The target was an HNH endonuclease from Pseudomonadota, possibly a single domain of the full protein. Its site comprised a loop from D17 to P20, the strand residues Q21 and S22, helical H43, and a second loop from P85 to T92.

Target sequence: MKENIPVCGLCGREIPDHVPQSKHHLIPRSKGGKKSPVILLHHQCHKEIHSKFSDSALAISYNSVNKLRNSSQLKGFIRWIRKRPPGFLSRTKRPTK

The starting design was an 88-residue minibinder: HMSEEERRRELREALERFFAEFEAAAAGEKEANTDPIVKRIYELLPEARKIFRKYGNKMYDAWMDGDMKEFKRLYREFKKELRELARQ

Predicted starting complex, target first:
Amino acid sequence: MKENIPVCGLCGREIPDHVPQSKHHLIPRSKGGKKSPVILLHHQCHKEIHSKFSDSALAISYNSVNKLRNSSQLKGFIRWIRKRPPGFLSRTKRPTK
Amino acid sequence: HMSEEERRRELREALERFFAEFEAAAAGEKEANTDPIVKRIYELLPEARKIFRKYGNKMYDAWMDGDMKEFKRLYREFKKELRELARQ
């Protein structure tokens, strides 16, 4: 039965069950975000957020979905990832090393 | 109305199609289109979701870190668990 497929909080694509996915605390736990809202993301999107922002920056300046989506640091990634199918991890990039 | 034997055969076929497609994409030979295959797997065996979730993030992280030994180890276990679940 396939209904109510979750949507990624960053990129807006559906998250099929088989695609790696993880939850992001809008305020990181390391910065007092124990009770912070949590959003579900493609795991790739979640890793990208933490690659672009420190925990302090997330807690202070990028602590909502809209702030993340509108950030200059993620805009290019979001534009690119939206063009990928929802199960993009199934097209895993081969490491160059 | 599908018989149990027919369901198991179609499930095994869907799993092997998924593995072939995934492996070809990982090798850089083609773009993968696994979403329809996984949809079919879930229709035939809803419990497979747990195995996809158990291994997905770990395989992704190993791949992106360039840890090909760990990626291959995780993928082998992932395939083994799926095949084993499909036999039940």

All structures here were modeled, so every binding effect is a prediction rather than a measurement. Each variant was built on the template, meaning the best design up to that point, and compared with it.

The variant with A to V at position 32 was predicted to associate with the target about as readily as the template. This binder loop residue had no steady contact as alanine and only grazed target L89 as valine. The pose shifted, binder Y42 lost its hydrogen bond to the target H18 backbone, and the edit was dropped.

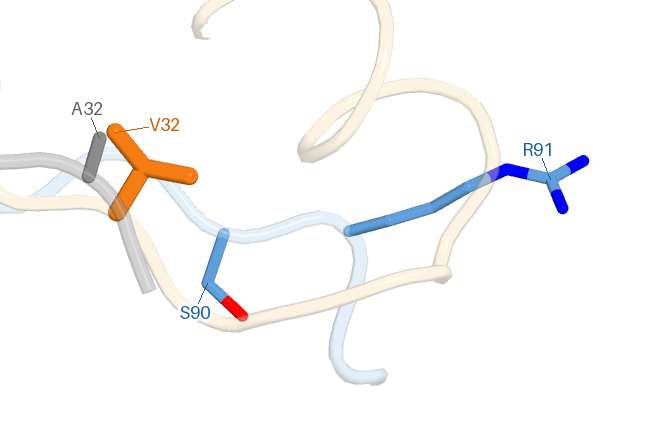
A to V at position 32 near target S90 and R91, with the old side chain gray, the new one orange and target residues blue. Only one of the repeated predictions is pictured each time, with dashes for its possible hydrogen bonds; some don't hold up in repeat predictions, and the text doesn't count them.

With G to R at position 56, in helix 3, predicted affinity increased. Glycine had only brushed target P20, whereas arginine lay against V19, P20 and Q21 and hydrogen-bonded to the D17 backbone. The long side chain probably filled empty space along this loop. In the shifted pose, binder Y42 traded target H18 for a hydrogen bond to D17, and binder R49 lost its salt bridge. This became the template.

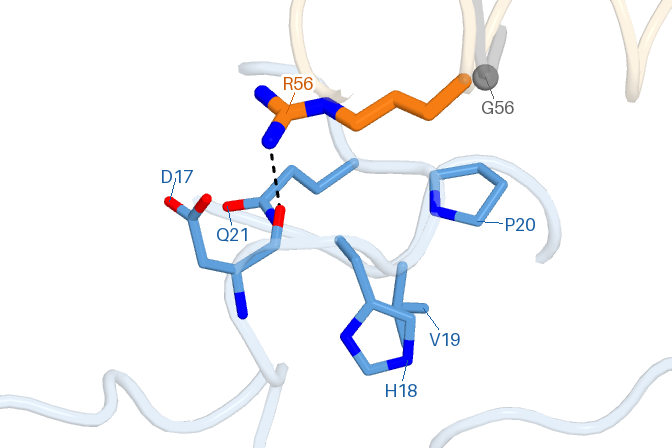
G to R at position 56, with target D17 through Q21.

Changing Y to F at position 42, in helix 2, left modeled affinity essentially unaltered. Removing the hydroxyl cost the hydrogen bond to target D17, but the ring packed against both D17 and H18. Binder R49 regained its salt bridge to D17 and R56 reached H18, possibly compensating. The template stayed.

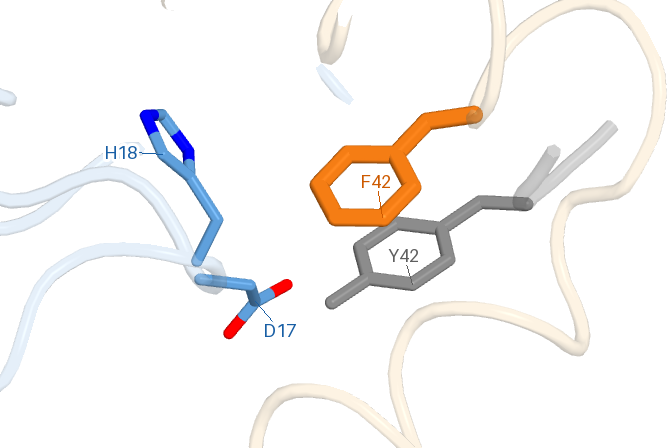
Y to F at position 42, with target D17 and H18.

The variant with N to Q at position 57 was predicted to bind far less readily. In helix 3, asparagine had rested against target P20 and H43 while hydrogen-bonding to the Q21 backbone. Glutamine offers the same amide one carbon farther out, yet it gave no reliable pose, suggesting that reach mattered.

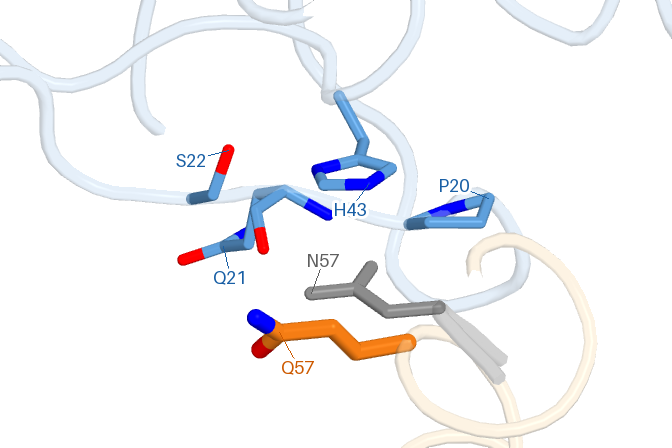
N to Q at position 57, with target P20, Q21, S22 and H43.

With Y to L at position 42, computed affinity was roughly maintained. Leucine gave up tyrosine's hold on target D17 and made no steady contact of its own. Again binder R49 paired with D17 and R56 met H18, so neighbors seemed able to cover the loss. Tyrosine was retained.

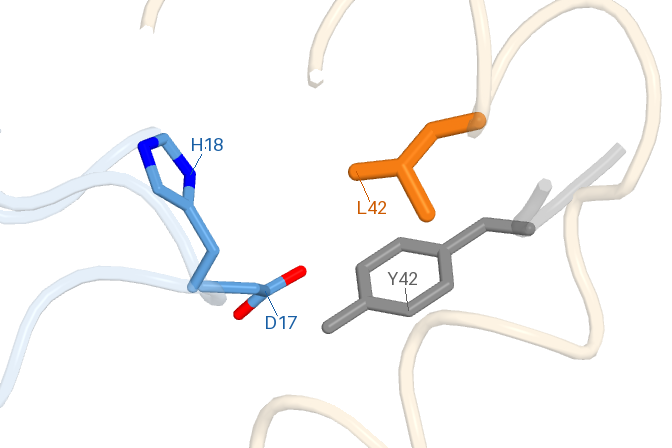
Y to L at position 42, with target D17 and H18.

Changing N to L at position 57 sharply decreased predicted affinity, and again no dependable pose emerged. Leucine is near asparagine in size, but its side chain cannot hydrogen-bond to the target Q21 backbone. Together with the glutamine result, this implied a need for both polarity and short length.

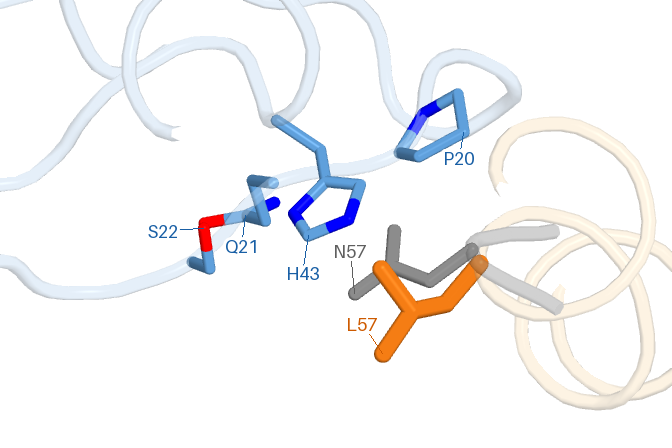
N to L at position 57, with target P20, Q21, S22 and H43.

The variant with W to Y at position 63, in helix 3, was predicted to associate more readily. Tryptophan had only skimmed target L89, R91 and K93, while tyrosine settled against R91. The pose moved and binder F22 met target F88, so the smaller ring may have let the second loop sit closer. The edit was carried forward.

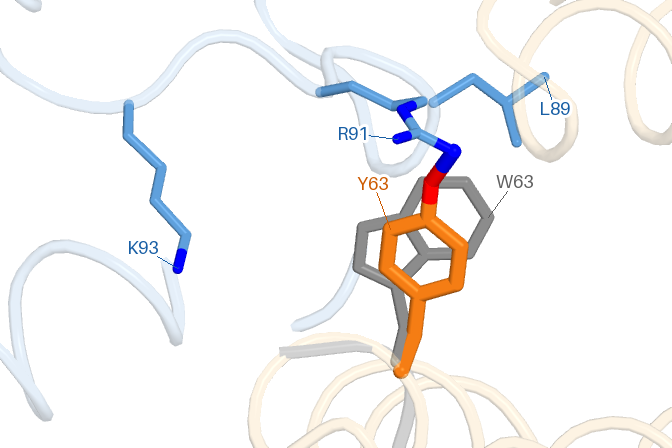
W to Y at position 63, with target L89, R91 and K93.

With R to A at position 49, also in helix 3, predicted affinity decreased. Both residues made only marginal contact with target D17, although removing a positive charge near an aspartate could have been costly. The pose shifted, bringing binder residues 31 to 33 against target F88, L89 and P85. Meanwhile binder F22 left target F88, D35 stopped packing on H18, and Y42 lost its bond to D17. The template stayed.

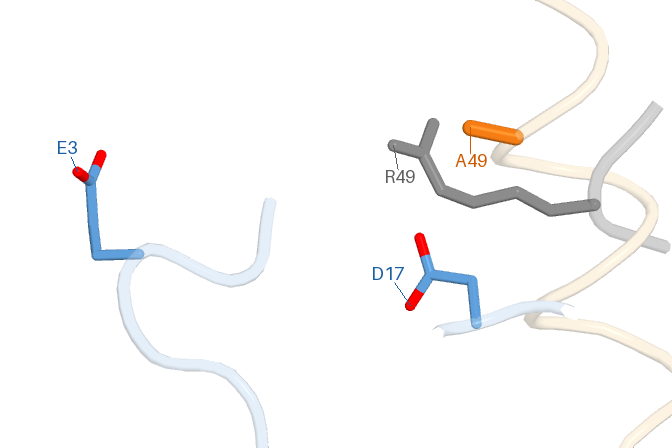
R to A at position 49, with target E3 and D17.

Changing Y to F at position 42, now with Y63 present, decreased modeled affinity. The ring still lay against target D17 without the hydrogen bond, and binder R49 and R56 picked up D17 and H18 as before. These contacts did not explain why a previously neutral edit now carried a cost.

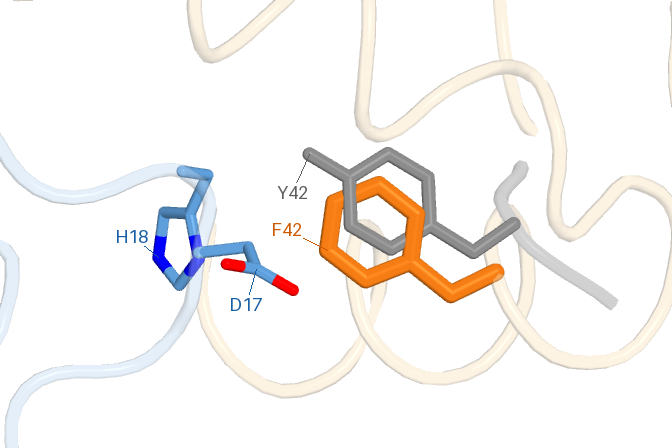
Y to F at position 42, with target D17 and H18.

A variant combining T to I at position 34, I to T at position 37 and R to A at position 49 was predicted to bind more readily. In helix 2, T34 had only grazed target H18. I34 packed against H18, G87 and L89 and formed a backbone-to-backbone hydrogen bond with G87, linking the two target loops. Neither T37 nor A49 made steady contact.

The pose shifted with the same gains and losses elsewhere as for A49 alone, including a backbone pairing between binder A32 and target L89. The hydrophobic bridge at position 34 was a plausible source of the benefit, but it was never tested separately. All three edits entered the template.

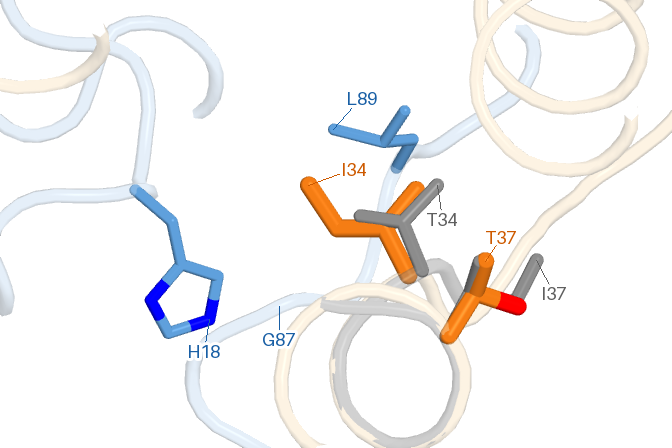
T to I at position 34 and I to T at position 37, with target H18, G87 and L89 and the old binder overlaid on the new pose.

With Y to F at position 42 on this template, computed affinity fell. Tyrosine had only lightly touched target D17 and H18, and phenylalanine packed against H18. The pose moved, restoring contacts for binder F22, D35 and R56 but pulling E31 off target F88 and A32 off L89. Position 42 apparently acted through its surroundings, with no fixed need for the hydroxyl.

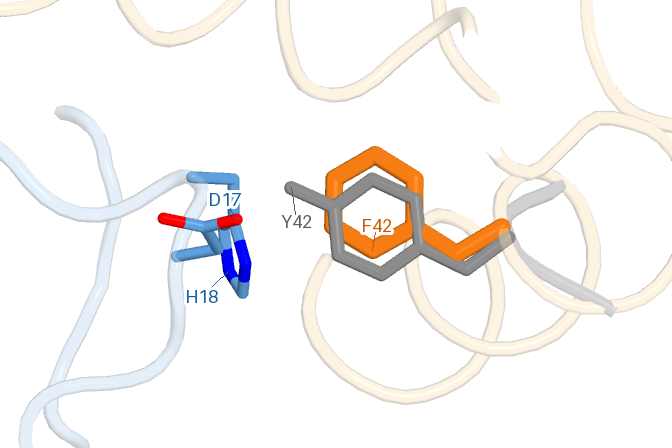
Y to F at position 42, with target D17 and H18 and the old binder overlaid on the new pose.

Changing F to L at position 78, in helix 4, lowered predicted affinity. Neither residue had steady contact with the target, yet binder A32 lost its packing on target L89, and Y63 lost a hydrogen bond to the R94 backbone. The larger ring may have supported the binder's fold, and it was kept.

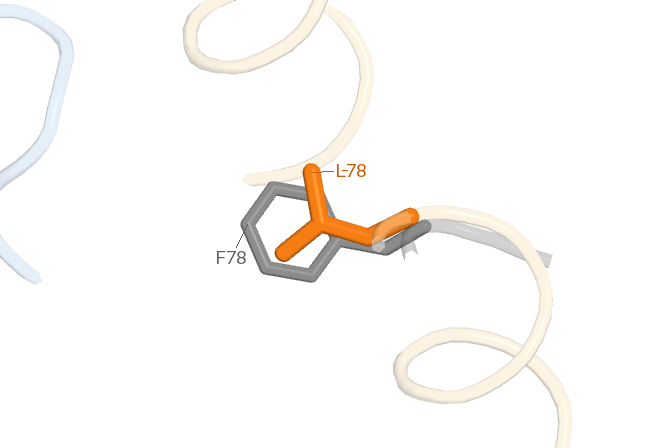
F to L at position 78, with no target residue close enough to draw.

The variant with E to D at position 31, in the binder loop, was predicted to associate more readily. Glutamate had lain against target F88, S90 and R91. Aspartate kept F88 and formed both a salt bridge with R91 and a hydrogen bond to its backbone. The shorter side chain probably placed the same charge better, outweighing the loss of binder A32's packing on target L89. This became the template.

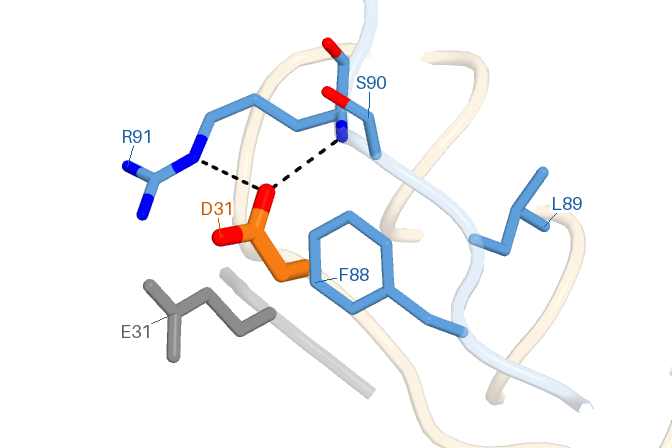
E to D at position 31, with target F88 through R91 and the old binder overlaid on the new pose.

With K to I at position 30, modeled affinity decreased. Lysine had brushed target R91, and isoleucine merely skimmed L89, S90 and R91. Binder D35 lost its packing on target P86, and N57 lost its bond to the Q21 backbone. A branched hydrophobic residue may have disturbed the binder loop without burying much surface.

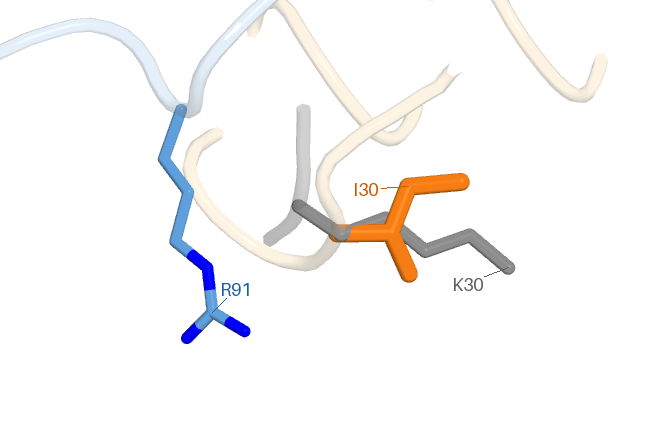
K to I at position 30, with target R91 and the old binder overlaid on the new pose.

Changing E to M at position 29 greatly decreased predicted affinity. This loop glutamate had only slight contact with target R91, methionine had no steady contact, and binder D35 came off target P86. Lost attraction to the arginine may have contributed, but the contacts did not account for so large a drop.

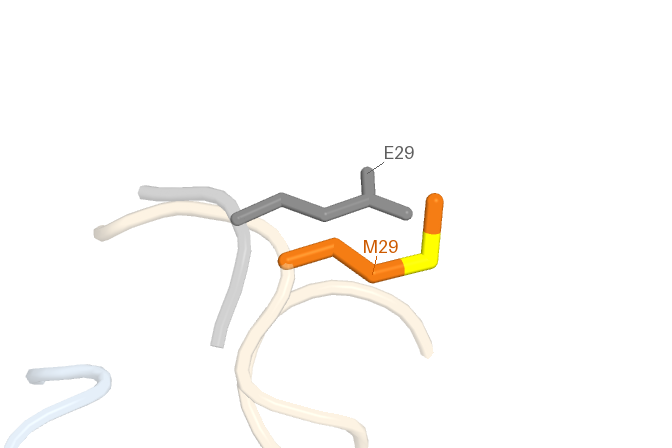
E to M at position 29, with no target residue close enough to draw.

The variant with Y to D at position 60, in helix 3, was predicted to bind far less readily. Tyrosine had packed against target P20 and H43. Aspartate contacted Q21, S22 and H43 and hydrogen-bonded to the latter two, while binder N57 lost its bond to Q21. The new bonds probably could not repay the loss of ring packing and the cost of partly burying a charge.

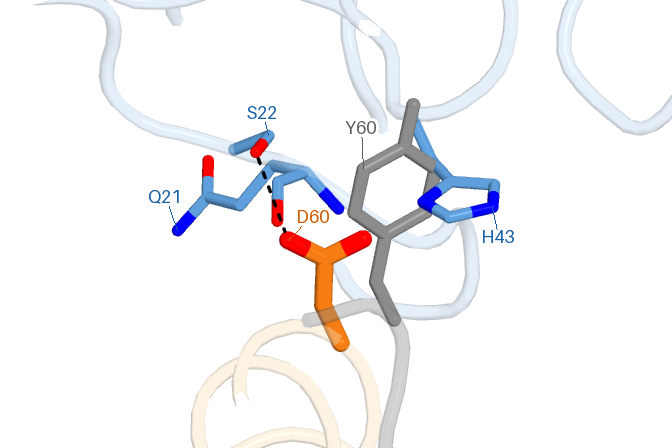
Y to D at position 60, with target Q21, S22 and H43.

The best design overall carried D31, I34, T37, A49, R56 and Y63. It had a confidently modeled interface and was predicted to bind far better than the starting design.

Final sequence: HMSEEERRRELREALERFFAEFEAAAAGEKDANIDPTVKRIYELLPEAAKIFRKYRNKMYDAYMDGDMKEFKRLYREFKKELRELARQ

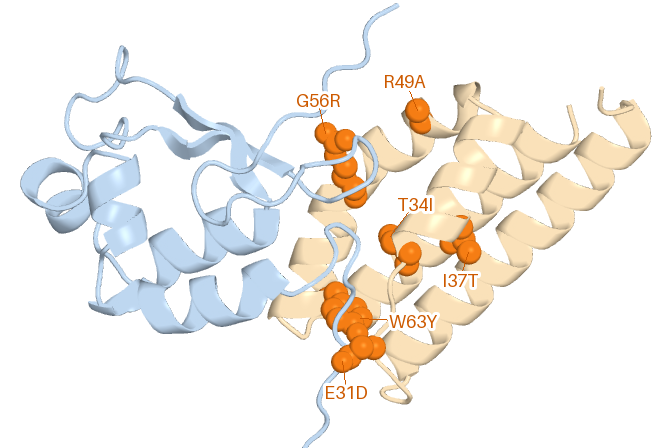
The whole final complex, with the target pale blue, the binder pale orange and side chains that differ from the start as orange spheres.

Overall, the predictions favored a binder that held both target loops. Along the first loop and adjoining strand, they favored a long arginine at binder position 56, a short amide at 57 bonded to the Q21 backbone, and an aromatic ring at 60 against P20 and H43. In the final model, binder R53 paired with target D17, while I34, D35, V38 and F52 surrounded H18, though none of these was edited alone.

At the second loop, they favored a short acid at binder position 31 for target R91 and tyrosine over tryptophan at 63. The favored pose also had hydrophobic I34 between the loops and backbone pairing with target G87, L89 and T92. The predictions argued against a longer or nonpolar residue at 57, aspartate at 60, hydrophobic replacements at 29 and 30, shrinking F78, and removing R49 on its own. Replacing Y42 was at best neutral.